The target was a nuclear transport factor 2 family protein from Bradyrhizobium.

Target sequence: MSSFDAMAAALDWLDAYRASDLSIDDLYTVDAQILCGCGGEKAMSGSLKRKSYWRARFIDKPAGDLIDLADCGGEIVAVTYRTPQDVVQATLSFDADSGLISLHRCGPL

Starting minibinder sequence: NPIPRPVALRFLDELHRRHPEAFTRYFALFREEAARKGEPLRVEDFVRFILENDPRYRELYEEAAN

Modelled complex:
Amino acid sequence: MSSFDAMAAALDWLDAYRASDLSIDDLYTVDAQILCGCGGEKAMSGSLKRKSYWRARFIDKPAGDLIDLADCGGEIVAVTYRTPQDVVQATLSFDADSGLISLHRCGPL
Amino acid sequence: NPIPRPVALRFLDELHRRHPEAFTRYFALFREEAARKGEPLRVEDFVRFILENDPRYRELYEEAAN
């Protein structure tokens, strides 16, 4: 069993998101991608694109209550949370060596 | 006595915020026990596991339930 605790890391991520703290990008690997939307989403790779995503996200869809937290195995956690418009599920894939997010998928439920 | 899922989630959010080291320690123990039993990781069962092993967190649970 890895000593890394992906569920705790996912809650760290949500805390940074709810705080509208751009340092949330420090929780991602250098080449991590955010894939937003269902099926045909564009990928935000690299710090500049991810930070642009987060700047907009903090304004447009700040996070509220935690609705669900699920360990999907393989260092993957699904976080379901409320925004002003909808309930969103984010799937965070963690790099086991660094403990950082390597892939972030999200979309409304 | 099943733990309502919304209460379990509020408890875990606060436990992580207030006592992150305890969260990490108990999750590691819970994951080991669930693997040994061949059971899925459910947040309600995790909260029950914590409360059965550490009565210090019962007050936090009462806060989450109210």
């Amino acid at each position: 069993m890895s000593s890394f605790d992906a569920m705790a890391a996912a809650l760290d991520w949500l805390d940074a998101y709810r705080a509208s703290d751009l340092s949330i990008d420090d929780l991602y690997t250098v080449d991590a991608q955010i894939l937003c939307g269902c099926g045909g989403e564009k990928a935000m790779s690299g710090s500049l694109k991810r930070k642009s995503y987060w700047r907009a996200r903090f304004i447009d869809k700040p996070a509220g209550d935690l609705i669900d937290l699920a360990d999907c195995g393989g260092e993957i956690v699904a976080v379901t949370y409320r925004t002003p418009q909808d309930v969103v599920q984010a799937t965070l894939s963690f790099d086991a060596d660094s403990g950082l997010i390597s892939l972030h998928r999200c979309g409304p439920l | 006595n099943p733990i309502p899922r919304p209460v379990a989630l509020r408890f875990l959010d606060e436990l992580h915020r207030r006592h992150p080291e305890a969260f990490t320690r108990y999750f590691a123990l819970f994951r080991e026990e669930a693997a040994r039993k061949g059971e899925p990781l459910r947040v309600e069962d995790f909260v029950r596991f914590i409360l059965e092993n550490d009565p210090r967190y019962r007050e936090l649970y009462e806060e989450a339930a109210n």

All structures and outcomes described here were computed, and none rests on a measured affinity.

The first candidate carried the binder swaps H16→Y/L41→H. In helix 1, H16 lay against target A8, L11 and D12 and hydrogen-bonded to D12 and the A8 backbone, while the loop residue L41 grazed target D71. Predicted binding was much weaker, and the starting design remained the current lead. The candidate could not be placed reliably on the target. Tyrosine may have been too large to reproduce the histidine's hydrogen bonds, although the two swaps were not separated.

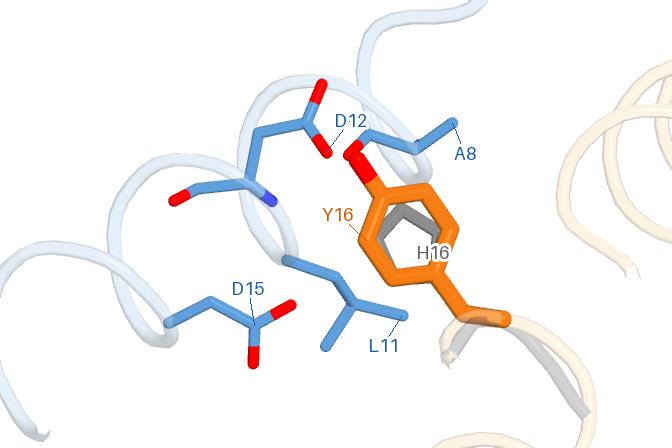
Binder H16→Y, overlaid on the earlier design's pose near target A8, L11, D12 and D15, with the old side chain in gray, the new one in orange and target residues in blue. In every panel, a dashed line is a polar contact in that particular model; a bond that most other predictions lack is treated as absent in the text.

The swap L12→G removed a helix 1 side chain that made only marginal contact with target L11. It was strongly disfavored by the calculation, which gave no dependable binding mode. So slight a contact hardly explains the loss. More probably, glycine destabilized the helix or deprived the binder of internal packing.

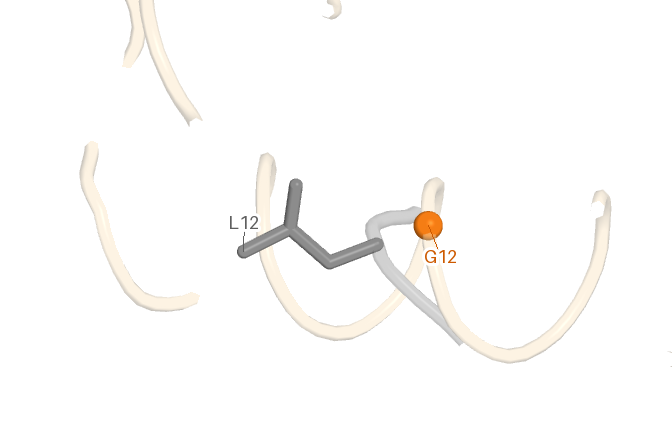
Binder L12→G, with no target residue close enough to be drawn.

Next came D13→E/L41→I. Binder D13, in helix 1, formed a salt bridge with target R18, touched L66 and sat near the like-charged D15, whereas binder L41 only brushed target D71. Predicted binding was greatly improved, and this candidate became the current lead. E13 kept the same partners, and I41 rested more fully against target D71. Elsewhere, binder R5 gained packing with target D68, and binder F27 lost contact with target D5. The longer glutamate may have reached R18 with better geometry, but the gain could not be assigned to either swap alone.

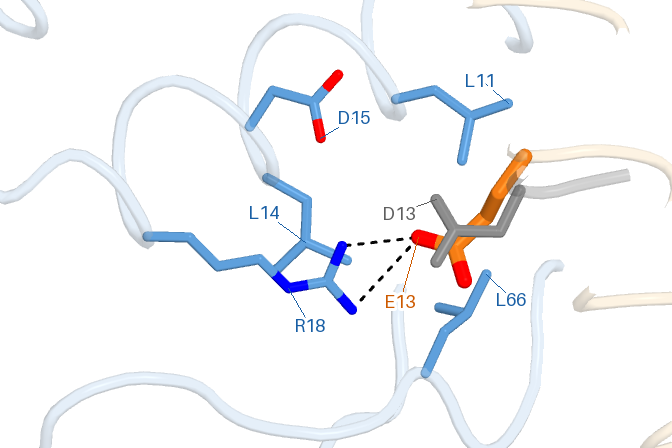
Binder D13→E, shown with target L11, L14, D15, R18 and L66.

The pair I41→K/V43→Y altered two hydrophobic binder residues: I41, beside target D71, and V43, which met target L69 from helix 3. This candidate was predicted to bind far more weakly, and no reliable complex emerged. Although lysine could in principle have paired with D71, a bulky tyrosine may not have fitted against L69. Either swap could have been responsible.

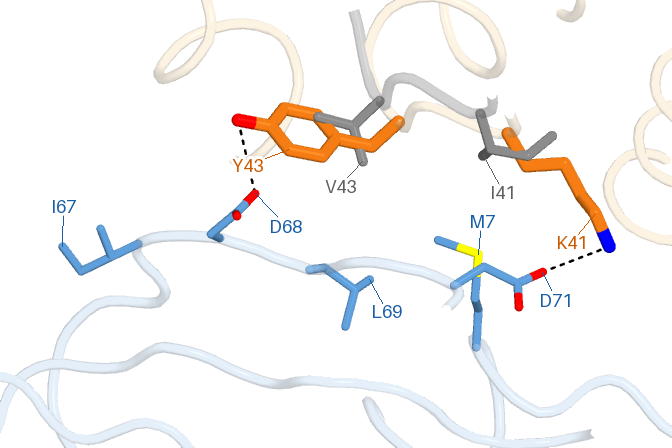
Binder I41→K/V43→Y, shown with target M7, I67, D68, L69 and D71.

In binder helix 1, R5→Y replaced an arginine that lay along target D68 and formed a salt bridge with it. Predicted binding was reduced. Y5 still touched D68 and hydrogen-bonded to it, and binder F23 gained contact with target D5, but binder F27 and R31 both lost their contacts with target D71. A neutral hydrogen bond was probably a poor substitute for the charge pair, and the losses at D71 may have added to the cost.

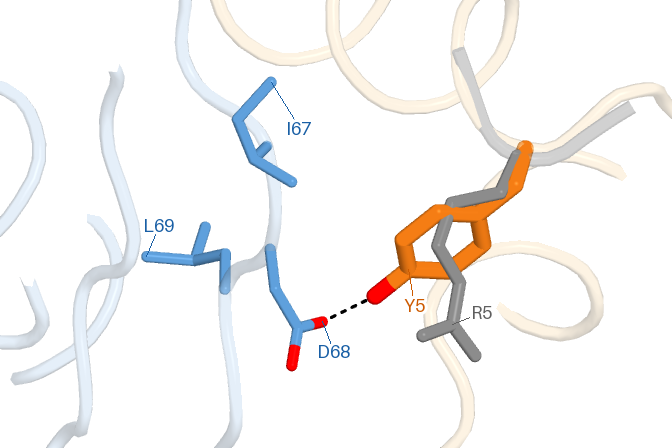
Binder R5→Y, beside target I67, D68 and L69.

The swap T24→Y changed a helix 2 threonine that both touched and hydrogen-bonded to D5, in a loop of the target. It was predicted to impair binding severely. The binder's position became uncertain, so new contacts could not be assigned. A small hydroxyl-bearing residue seemed to suit this close approach, whereas tyrosine would carry its hydroxyl much farther out on a rigid ring.

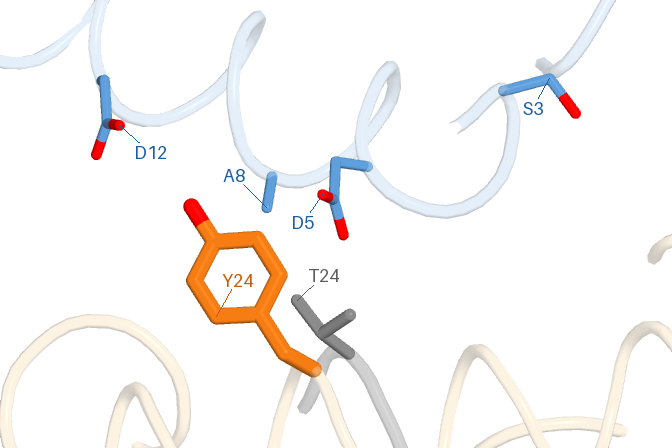
Binder T24→Y, near target S3, D5, A8 and D12.

With E13→R, the charge was reversed at the binder position that paired with target R18, contacted L66 and lay near D15. Predicted binding was much weaker, with no well-defined complex. The likely cause was that attraction to R18 had become repulsion, which any benefit near the acidic D15 did not offset.

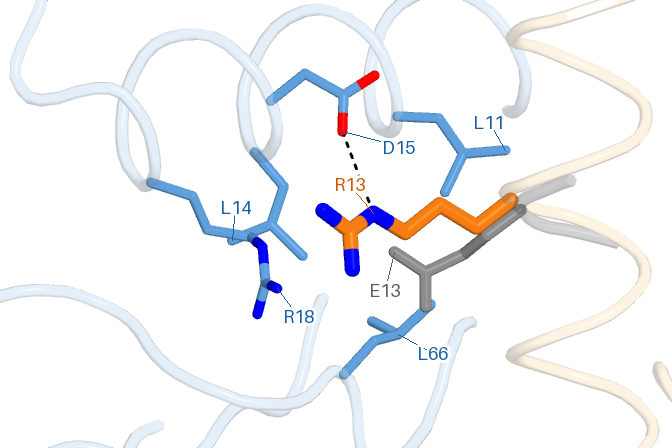
Binder E13→R, among target L11, L14, D15, R18 and L66.

The candidate R5→K exchanged the binder arginine that contacted and formed a salt bridge with target D68 for another basic residue. It was predicted to bind more tightly and became the current lead. K5 retained both the packing and the salt bridge, so the contacts did not explain the gain. Together with the tyrosine result, this suggested that positive charge mattered here, with the slimmer lysine perhaps fitting more easily.

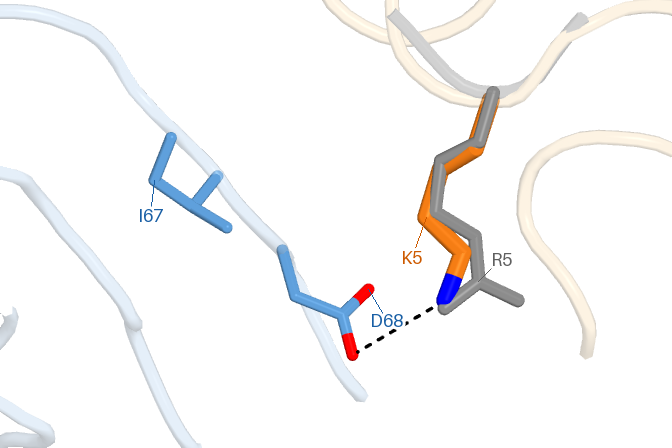
Binder R5→K, next to target I67 and D68.

Two hydrogen-bonding binder residues changed in H16→R/T24→E. In the current lead, H16 contacted target A8 and L11 and bonded to D12, while T24 touched and bonded to target D5. The calculation strongly disfavored the pair and left the binding mode unresolved. Glutamate may have been repelled by D5, and arginine may have fitted poorly where a compact ring had lain against the target helix. Their separate effects were unknown.

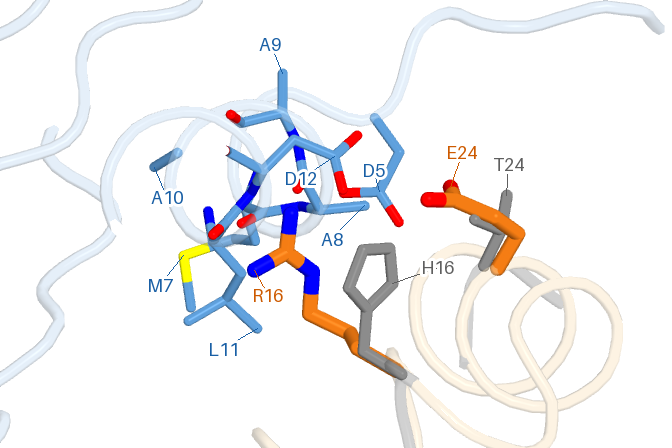
Binder H16→R/T24→E, overlaid on the earlier design's pose, with target residues including D5, A8, L11 and D12.

The swap E13→I put a hydrophobic side chain in place of the binder glutamate that bridged to target R18 and touched L66. Predicted binding was sharply reduced, and the candidate found no trustworthy position on the target. Although target leucines lay nearby, nonpolar contact apparently could not replace the salt bridge.

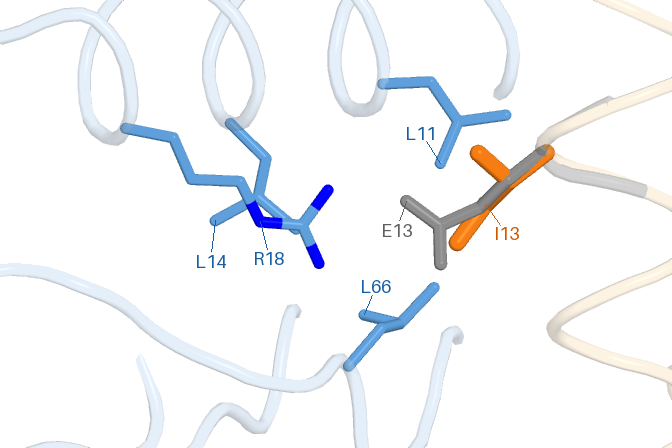
Binder E13→I, overlaid on the earlier design's pose near target L11, L14, R18 and L66.

In binder helix 2, F27→Y added a hydroxyl to a ring that rested against target M7 and D71. Predicted binding was stronger, and the swap was carried into the current lead. Y27 kept both contacts and added a hydrogen bond to D71, while binder I41 lost its contact with that residue. The new bond probably accounted for the gain, since it gave the target carboxylate a partner without sacrificing aromatic packing against M7.

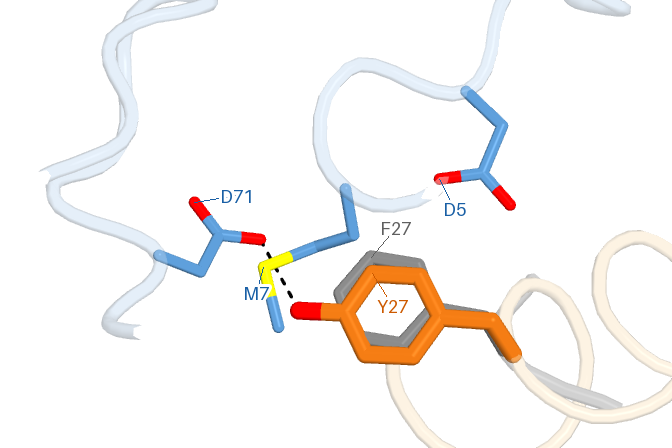
Binder F27→Y, shown with target D5, M7 and D71.

The swap L9→V shortened a helix 1 side chain that spanned target L66, I67 and D68, where a loop runs into a strand. This candidate was predicted to bind more weakly. V9 still reached L66 and I67 but no longer D68, suggesting that leucine's length helped to cover this surface. Valine's lower preference for helices may also have contributed.

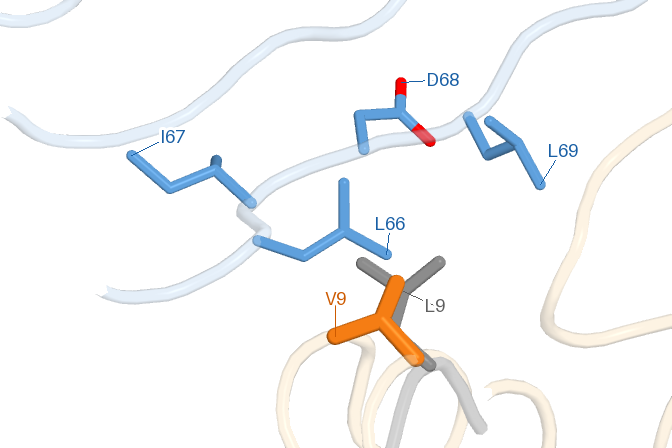
Binder L9→V, alongside target L66, I67, D68 and L69.

E13→R was then tried again, on a current lead that now contained K5 and Y27. Binder E13 still paired with target R18, touched L66 and sat close to D15. The swap was again strongly disfavored by the calculation, but this time its contacts could be examined. R13 formed a salt bridge with target D15 and lay against L66 and the like-charged R18, while binder R17 lost both its bridge to D15 and its proximity to R18. The new arginine thus appeared to take over an existing charge pair while forfeiting the one with R18.

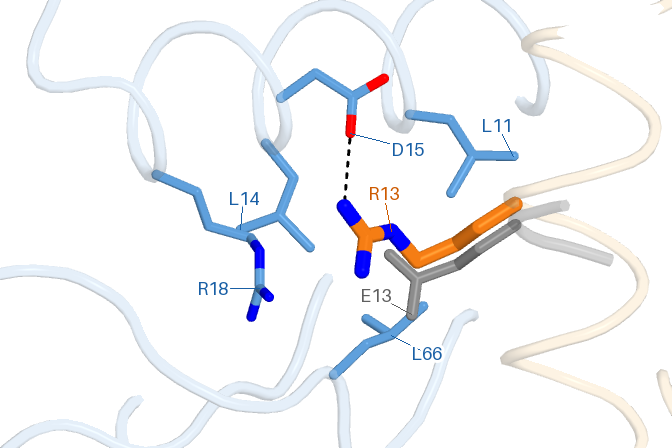
Binder E13→R, with target L11, L14, D15, R18 and L66 around it.

The candidate E13→W placed a large aromatic residue at the same binder position, replacing the glutamate next to target R18, D15 and L66. Predicted binding was far weaker. W13 spread across target L11, L14, D15 and R18, but the R18 salt bridge and the L66 contact were gone. Binder H16 also lost its hydrogen bond to the target A8 backbone, and binder R17 its bridge to target D15. Broader packing seemed insufficient to repay these polar losses.

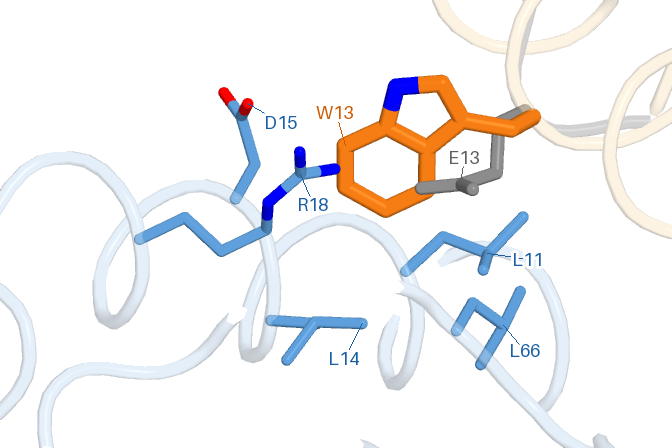
Binder E13→W, near target L11, L14, D15, R18 and L66.

In F23→N/V43→K, polar residues replaced binder F23, which covered target M7, A8 and L11 from helix 2, and binder V43, which contacted target L69. The pair was predicted to impair binding greatly, and no credible bound arrangement was obtained. Both swaps removed nonpolar partners from nonpolar target surfaces, a plausible cause, although their shares could not be distinguished.

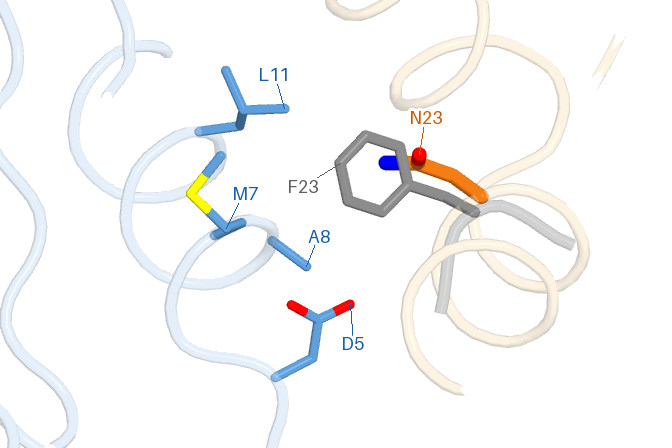
Binder F23→N, shown with target D5, M7, A8 and L11.

The swap R31→Y replaced a helix 2 arginine that formed a salt bridge with target D71. Predicted binding was essentially unchanged, and the current lead kept R31. Y31 made only glancing contact with D71, while binder H16 gained packing against target D12. This salt bridge therefore appeared dispensable, perhaps because binder Y27 already supplied D71 with a polar partner.

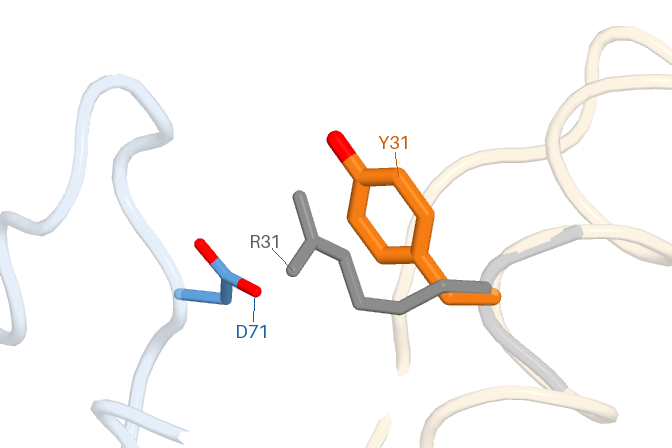
Binder R31→Y, beside target D71.

With E13→N, a shorter, neutral amide replaced the binder glutamate that paired with target R18, contacted L66 and lay near D15. The candidate was predicted to bind much more weakly. N13 hydrogen-bonded to R18 and avoided the like-charge approach to D15, but lost the salt bridge and the L66 contact. As with the other non-acidic replacements, the result pointed to the value of a negative charge facing R18.

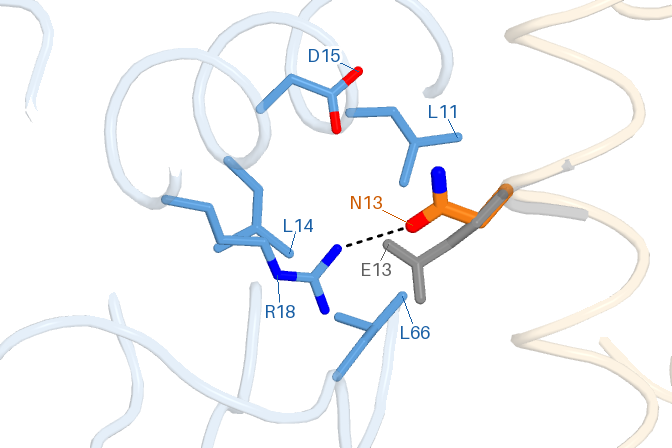
Binder E13→N, shown with target L11, L14, D15, R18 and L66.

The best design overall carried R5→K/D13→E/F27→Y/L41→I. Its predicted binding was much stronger than that of the starting design, and its interface was modelled with confidence.

Final minibinder sequence: NPIPKPVALRFLEELHRRHPEAFTRYYALFREEAARKGEPIRVEDFVRFILENDPRYRELYEEAAN

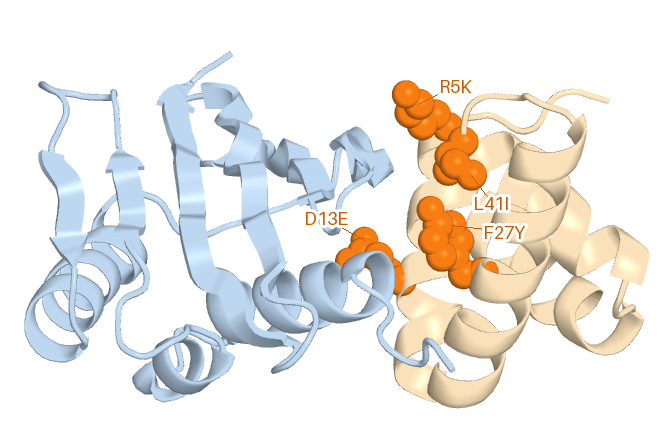
The whole final complex, with the target in pale blue, the binder in pale orange and the side chains that differ from the start as orange spheres.

For this target, the predictions favored a binder that combined closely fitted hydrophobic contacts with specific charge pairs. Along binder helix 1, they preferred a positive residue at position 5, lysine over arginine, facing target D68, and leucine over valine at position 9 across target L66 to D68. Position 13 called for an acid facing target R18, despite the nearby D15. Glutamate was the preferred form, although its advantage over aspartate was seen only together with isoleucine at binder position 41. In helix 2, tyrosine at position 27 was favored, contacting target M7 and hydrogen-bonding to D71, while the small T24 suited target D5. Binder H16 against target A8, L11 and D12, binder F23 over target M7, A8 and L11, and binder V43 on target L69 also appeared worth keeping, though that evidence came only from paired swaps. Binder R17 paired with target D15 but was never varied, and position 31 tolerated tyrosine.

The calculations argued against basic, neutral or hydrophobic residues at binder position 13, a bulky ring at position 24, loss of charge at position 5, and glycine at position 12 within the helix. Less directly, they also disfavored polar residues opposite the target's hydrophobic patches.